# Designing a minibinder against a Streptomyces EF-hand protein

A tryptophan stood on one helix of our site, on a surface it shared with a proline, arginines and loops rich in glycine and aspartate. The target was an EF-hand domain-containing protein from Streptomyces, and its partner was a helical minibinder of 71 residues.

The target sequence: MSQTFLERKIARCFDLLDRNSDGDLSRDDCVALARAAADASGFAAESADARRVHDAYIRLWEVLLAPMDSDGNGRISRDEYVTAVTGLSADPDGYADSLGVAVDAFVEAGDADRDGRLSQPEFWALYRATFPSLGREEIVDAFRHLDRNGDGHLTRQELSQSIREYLLSEDVNAPGNWFLGRVDI

The starting binder: PSLAEKLLEEMEEMVEEALKNANEYQKKLLKDNLKFHEGKVKRAAESGLSEEEADKIKDEFEDGVYEVMNQ

The two are predicted to dock like this:
Amino acid sequence: MSQTFLERKIARCFDLLDRNSDGDLSRDDCVALARAAADASGFAAESADARRVHDAYIRLWEVLLAPMDSDGNGRISRDEYVTAVTGLSADPDGYADSLGVAVDAFVEAGDADRDGRLSQPEFWALYRATFPSLGREEIVDAFRHLDRNGDGHLTRQELSQSIREYLLSEDVNAPGNWFLGRVDI
Amino acid sequence: PSLAEKLLEEMEEMVEEALKNANEYQKKLLKDNLKFHEGKVKRAAESGLSEEEADKIKDEFEDGVYEVMNQ
Repeated sequence: MSQTFLERKIARCFDLLDRNSDGDLSRDDCVALARAAADASGFAAESADARRVHDAYIRLWEVLLAPMDSDGNGRISRDEYVTAVTGLSADPDGYADSLGVAVDAFVEAGDADRDGRLSQPEFWALYRATFPSLGREEIVDAFRHLDRNGDGHLTRQELSQSIREYLLSEDVNAPGNWFLGRVDI
Repeated sequence: PSLAEKLLEEMEEMVEEALKNANEYQKKLLKDNLKFHEGKVKRAAESGLSEEEADKIKDEFEDGVYEVMNQ
């Protein structure tokens, strides 16, 4: 059974988030991601910044990810994730709020100087911590394509648009397709 | 000078050298890379910067300079 372009992108996102390759995402995985991202951005473990990152990732779990757990076992399988995220694209008017918590988590974790934008080193640190299996070239290519105006920074709006394009759109020409590096078309 | 002061000076010297061959886009990125890692050094120093932490930050900073200059 062949997957659509969108389903392949969604599955790739799951596979990259599943850092220990155990086939599931859990609340503990979100806590671990928050810790790794805050450490990469240089936030001390007991700091207000680290707490904001933790709280943003817990909101990501509670609002977006936990509802995908159809059998209530506290873990989200690859198939549950792909089905649920694909379902978000079928409701174009409602999906922005659901993905907003993911954008918030990335911004809280990566925006080390809190100027509302991600510089290249902030993006690099965030991606290395979040997606350790992504190659160096993939991260560089992602930033280059997502930085649509070439000013060396990603705004929250650019990140939000890229995440929506990657996870919700079949458009093979969308710049957001570079969100996790090059995707085969 | 403290470990943190030495590291900040080394990073500033490395960026100063890289800027000599940087185009305008690379200059923006080099300055951002310096700002980011200086922030990490200063925050770590508030809790006592170890040599292990300093080496890690220095390695990350150097990787960042390399990435900027090879774009």

Every structure and every effect on binding here was computed, not measured.

At the outset, the binder's second helix made most of the contacts, from Tyr25 to Arg43, while its third helix and tail reached the target's Arg136 and Gln120. Each variant was made from the best binder so far, the incumbent, and compared with it.

1. The Asp32Val+Phe36Arg+Glu67Phe variant was predicted to bind far less tightly than the starting design. The binder's Asp32 had hydrogen-bonded to the target's His153, Phe36 had nestled among target residues including Ala112, Pro121 and Ala125, and Glu67 had formed a salt bridge with the target's Arg136. The variant could not be placed reliably, so its contacts were unknown, and no single mutation could take the blame.

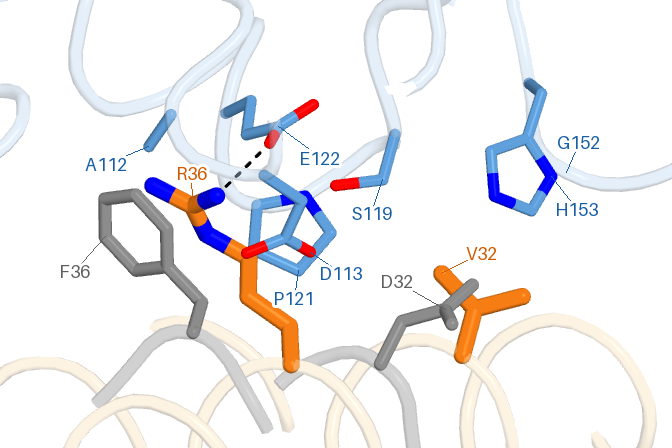
Phe36Arg and Asp32Val, with old side chains in gray, new ones in orange, and target residues including Ala112, Pro121 and His153 in blue. Here and below, any dashes link polar atoms that lie close in one sampled model; the text counts only contacts that most of the models share.

2. Phe36Leu on its own was expected to weaken binding. The phenylalanine, on the second helix, had touched the target's Ser41, Ala112, Pro121, Glu122 and Ala125. Leucine is also hydrophobic, but it is smaller and lacks the flat ring, so it may have filled that space poorly. No dependable structure emerged to check this.

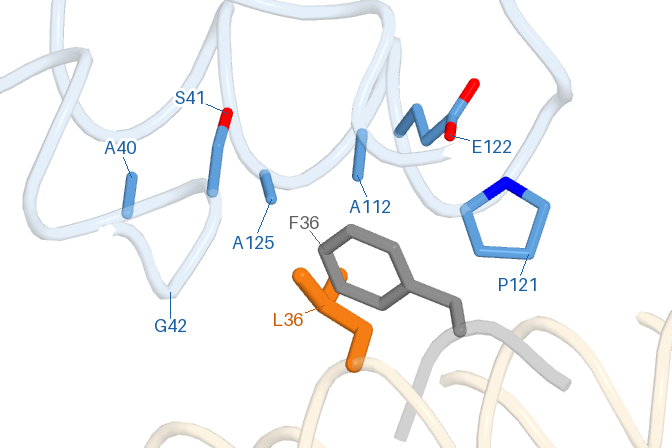
Phe36Leu among the target's Ser41, Ala112, Pro121, Glu122 and Ala125.

3. The sequence containing Leu29Lys bound the target more loosely in the prediction. Leu29, also on the second helix, had rested against the target's Gln120. Where the lysine lay was uncertain, but a flexible, charged side chain was plausibly a poor substitute for compact hydrocarbon. The starting design remained the incumbent.

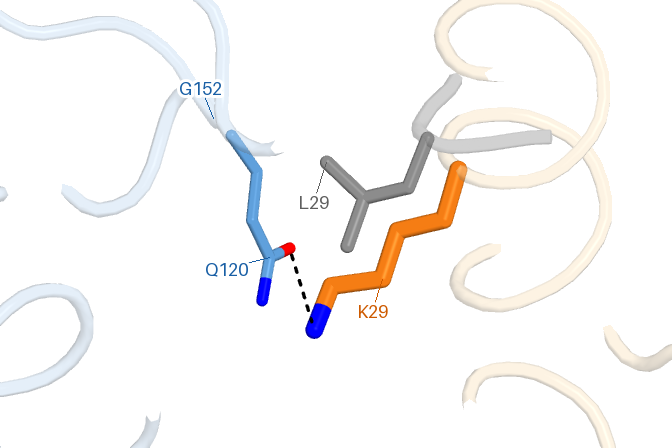
Leu29Lys with the target's Gln120 and Gly152.

4. With Gln71His, the computed affinity stayed about where it was. The binder's last residue gave up a hydrogen bond to the target's Gln120, settled against the target's Val140 and Arg144, and hydrogen-bonded to that arginine. The exchange was apparently an even one, and the mutation was not kept.

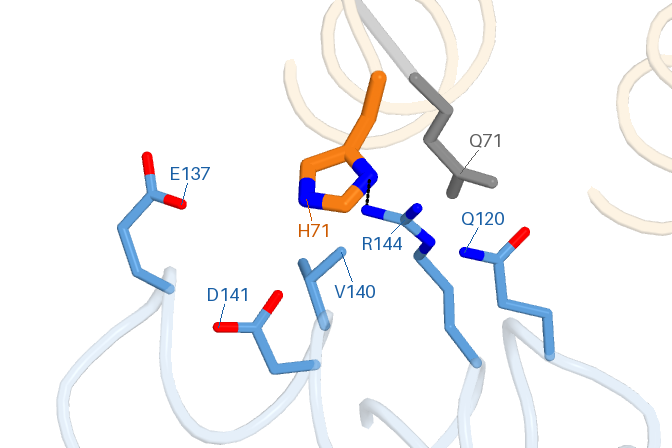
Gln71His with the target's Gln120, Val140 and Arg144.

5. The Lys28Arg mutation left the predicted affinity essentially unchanged. On the second helix, lysine had only grazed the target's Asp151, and arginine merely brushed that residue and the neighboring Gly150. Swapping one long, positive side chain for another seemed to matter little with so light a contact, and lysine stayed.

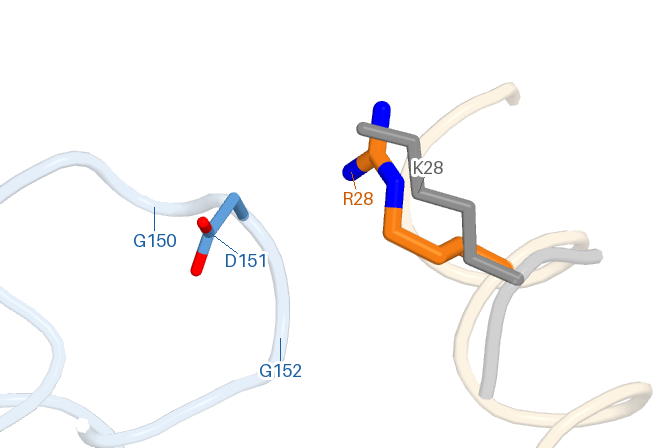
Lys28Arg beside the target's Gly150, Asp151 and Gly152.

6. The model said that Glu67Val strengthened the interface. This third-helix position lost its salt bridge to the target's Arg136 and lay instead against the target's tryptophan, Trp124. An exposed salt bridge competes with water and often earns little, so covering part of the indole ring with a nonpolar side chain was probably worth more. This variant became the incumbent.

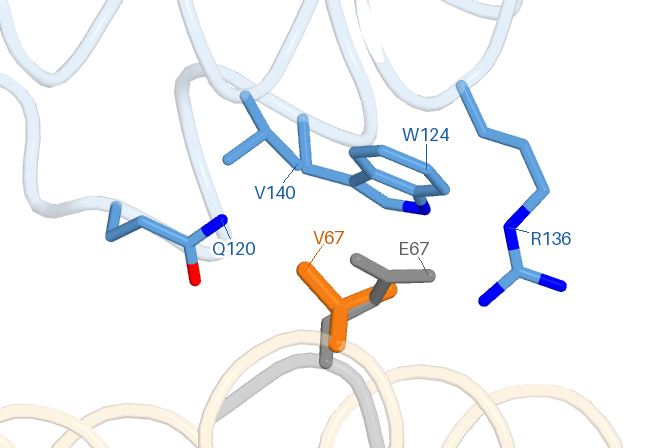
Glu67Val with the target's Trp124, Arg136 and Val140.

7. The Leu29Asn variant was predicted to bind less tightly than the new incumbent. Asparagine still touched the target's Gln120 and even added a hydrogen bond to it, while the binder's Gln71 lost a contact with the target's Val140. The new bond apparently did not repay the loss of leucine's nonpolar bulk, a reading that also fitted the lysine result.

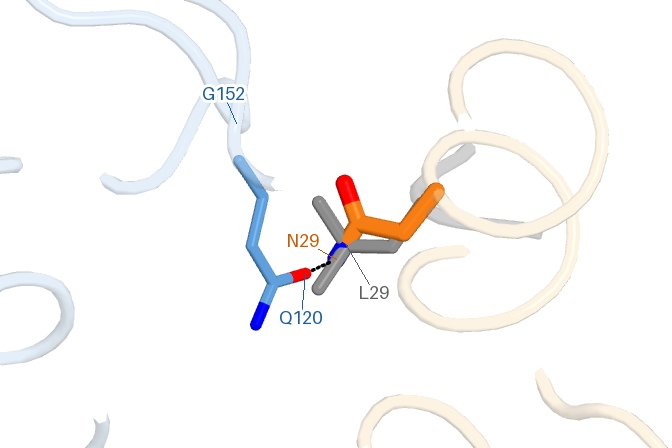
Leu29Asn with the target's Gln120 and Gly152.

8. Asp63Glu was expected to improve binding. Aspartate, on the third helix, had formed a salt bridge with the target's Arg136. Glutamate kept that pairing, added one with the target's Arg128, and touched Trp124 as well. Since the charge was the same, the likely advantage was the reach of one extra methylene group. The mutation was carried forward alongside Val67.

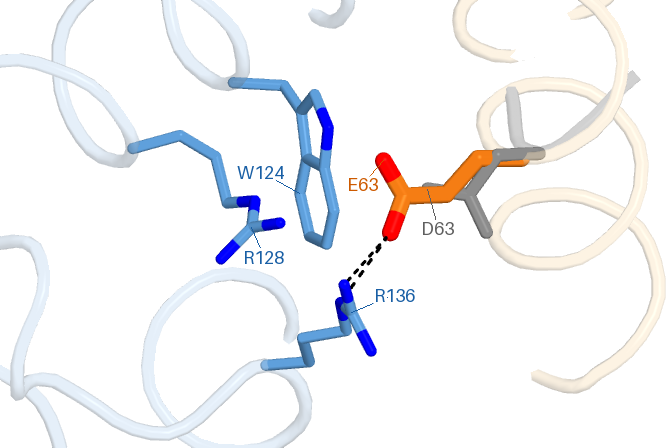
Asp63Glu with the target's Trp124, Arg128 and Arg136.

9. The sequence containing Leu8Ile bound with about the same modelled tightness. This position lay on the binder's first helix, and neither side chain made lasting contact with the target. A conservative swap away from the interface presumably had little to act on, and it was set aside.

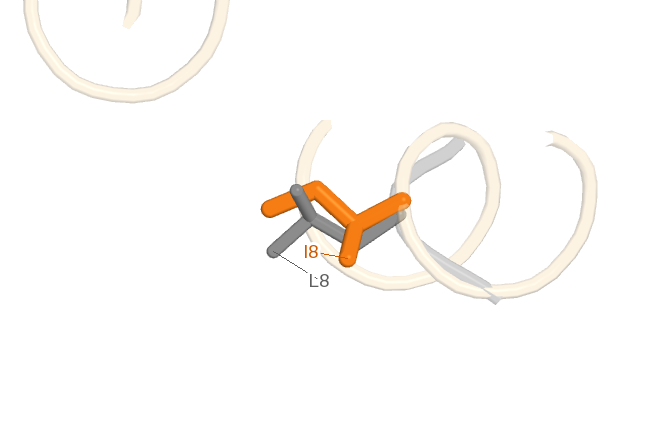
Leu8Ile, with no target residue near enough to be drawn.

10. With Glu63Lys, the predicted affinity fell sharply. Glutamate had paired with the target's Arg128 and Arg136, whereas lysine put a positive charge close to both. Attraction had most likely turned into repulsion, and the incumbent kept its glutamate.

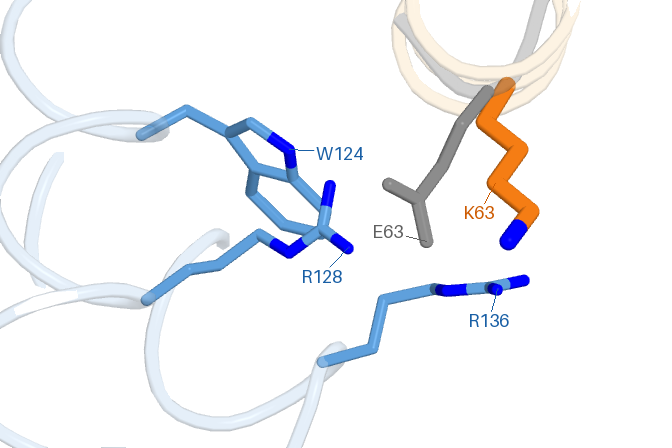
Glu63Lys with the target's Trp124, Arg128 and Arg136.

11. The Gly64Met mutation boosted the computed affinity. Glycine had made no stable contact from the third helix, but methionine reached the target's Trp124. Elsewhere, the binder's Asn33 gained a hydrogen bond to the target's Gln120 and a contact with Pro121, while the binder's Phe36 and Glu63 drew away from the target's Ser41 and Trp124, respectively. Methionine sits well against aromatic rings and favors a helix more than glycine does, and either property could have helped. This variant took over as the incumbent.

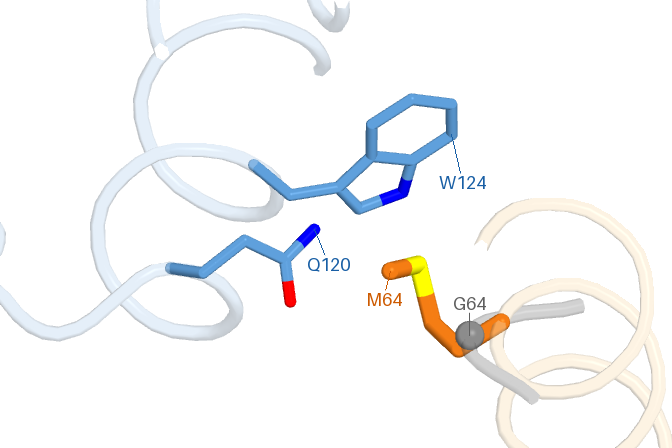
Gly64Met with the target's Gln120 and Trp124.

12. According to the model, Val67Glu, which restored the original residue, greatly weakened the interface. The side chain left the target's Trp124 and lay against Arg136 and Val140, without recovering its old salt bridge. The binder's Met64 picked up a contact with the target's Gln120, but the salt bridge from the binder's Lys35 to the target's Asp113 disappeared. The swap had now been made in both directions, and both suggested a preference for nonpolar contact with the tryptophan. Valine stayed.

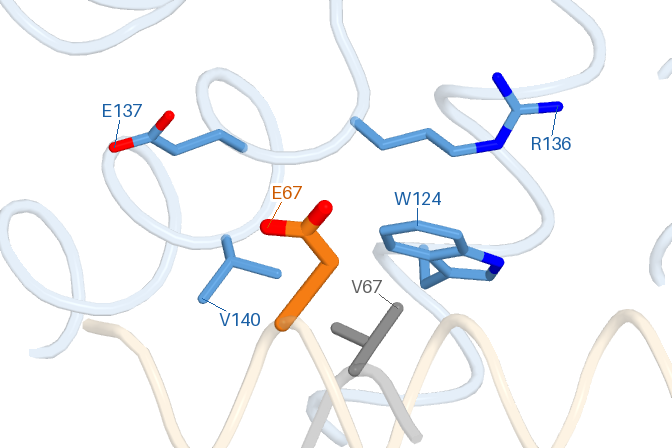
Val67Glu with the target's Trp124, Arg136 and Val140.

13. The Glu63Val variant was predicted to bind far less tightly than the incumbent. Valine touched the target's Trp124 and Arg136 but could form neither of glutamate's salt bridges. The binder's Glu60 paired with the target's Arg128 instead, and its Val67 reached the target's Val140. On the second helix, however, Tyr25 lost the target's Asp147 and Gly150, and Lys35 lost its salt bridge to the target's Asp113. The very substitution favored at position 67 was thus rejected here, probably because this position faced two arginines and needed the charge.

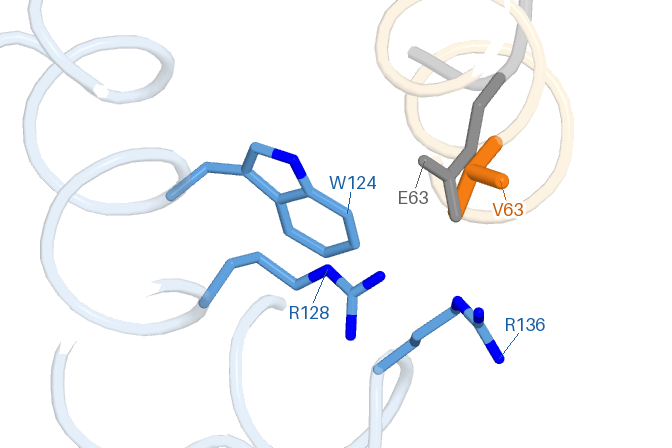
Glu63Val with the target's Trp124, Arg128 and Arg136.

14. Met14Ala+Lys28Met+Glu38Lys was expected to improve binding. In the incumbent, the binder's Lys28 had come to touch the target's Asp151 and hydrogen-bond to the backbone of Gly150. Methionine gave up that bond and lay along Asp151 and Gly152 in the same target loop. Binder positions 14 and 38 had no persistent target contact before or after, though they could have acted through the fold or the overall charge. No variant separated the mutations, so the credit belonged to the set, and all three were kept.

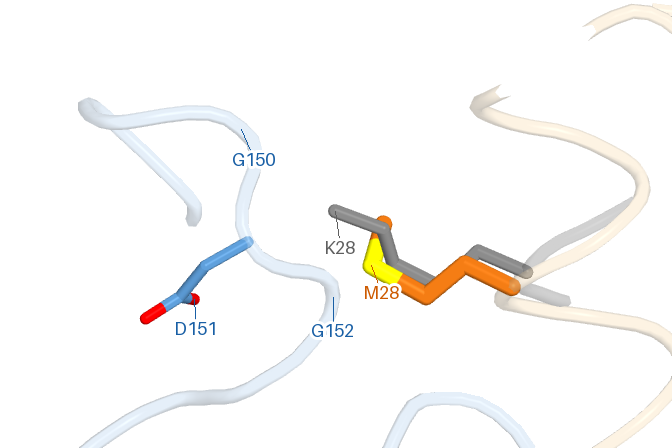
Lys28Met beside the target's Gly150, Asp151 and Gly152.

15. The sequence containing Leu29Val bound much more loosely in the prediction. Valine still touched the target's Gln120. The binder's Asp32 lost contact with the target's Ser119, while its Glu63, Met64 and Val67 gained contacts with the target's Trp124, Gln120 and Val140, respectively. These shifts did not explain so large a drop. Valine is shorter than leucine and less suited to a helix, so perhaps being nonpolar was not enough.

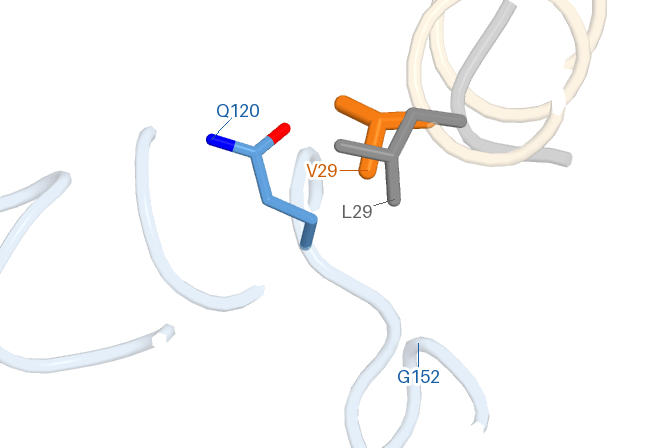
Leu29Val with the target's Gln120 and Gly152.

The best design overall was therefore variant 14, which carried Met14Ala+Lys28Met+Glu38Lys+Asp63Glu+Gly64Met+Glu67Val relative to the start. It was predicted to bind far better than the starting design, and its interface was modelled with confidence.

Its sequence: PSLAEKLLEEMEEAVEEALKNANEYQKMLLKDNLKFHKGKVKRAAESGLSEEEADKIKDEFEEMVYVVMNQ

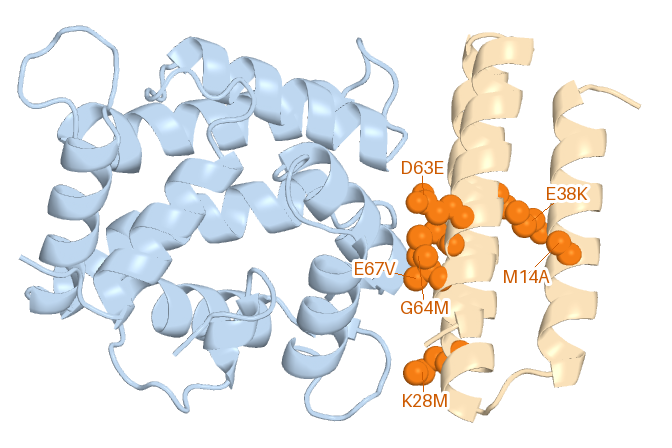
The whole final complex, with the target in pale blue, the binder in pale orange, and side chains that differ from the start as orange spheres.

So what did this target want from a binder? On the third helix, the predictions favored nonpolar side chains against the target's Trp124, namely methionine at position 64 and valine at 67. Beside them, at 63, they favored a glutamate, an acid long enough to reach both the target's Arg128 and Arg136.

On the second helix, they favored phenylalanine at 36, against the target's Ala112, Pro121 and Ala125, and leucine at 29, against the target's Gln120. Methionine at 28 was supported only as part of a set. Polar contacts completed the modelled interface, each running from binder to target: Tyr25 to Asp147, Asn33 to Gln120, Lys35 to Asp113, Lys56 to Asp39, and Lys40 and Arg43 to the backbone from Ala40 to Gly42. Those binder residues were never mutated, so their individual worth remained untested.

The swaps Leu8Ile, Lys28Arg and Gln71His made little predicted difference. What the predictions advised against was removing or reversing the charge at binder position 63, putting glutamate at 67, giving up the ring at 36, and replacing the leucine at 29 with a charged, polar or shorter branched side chain.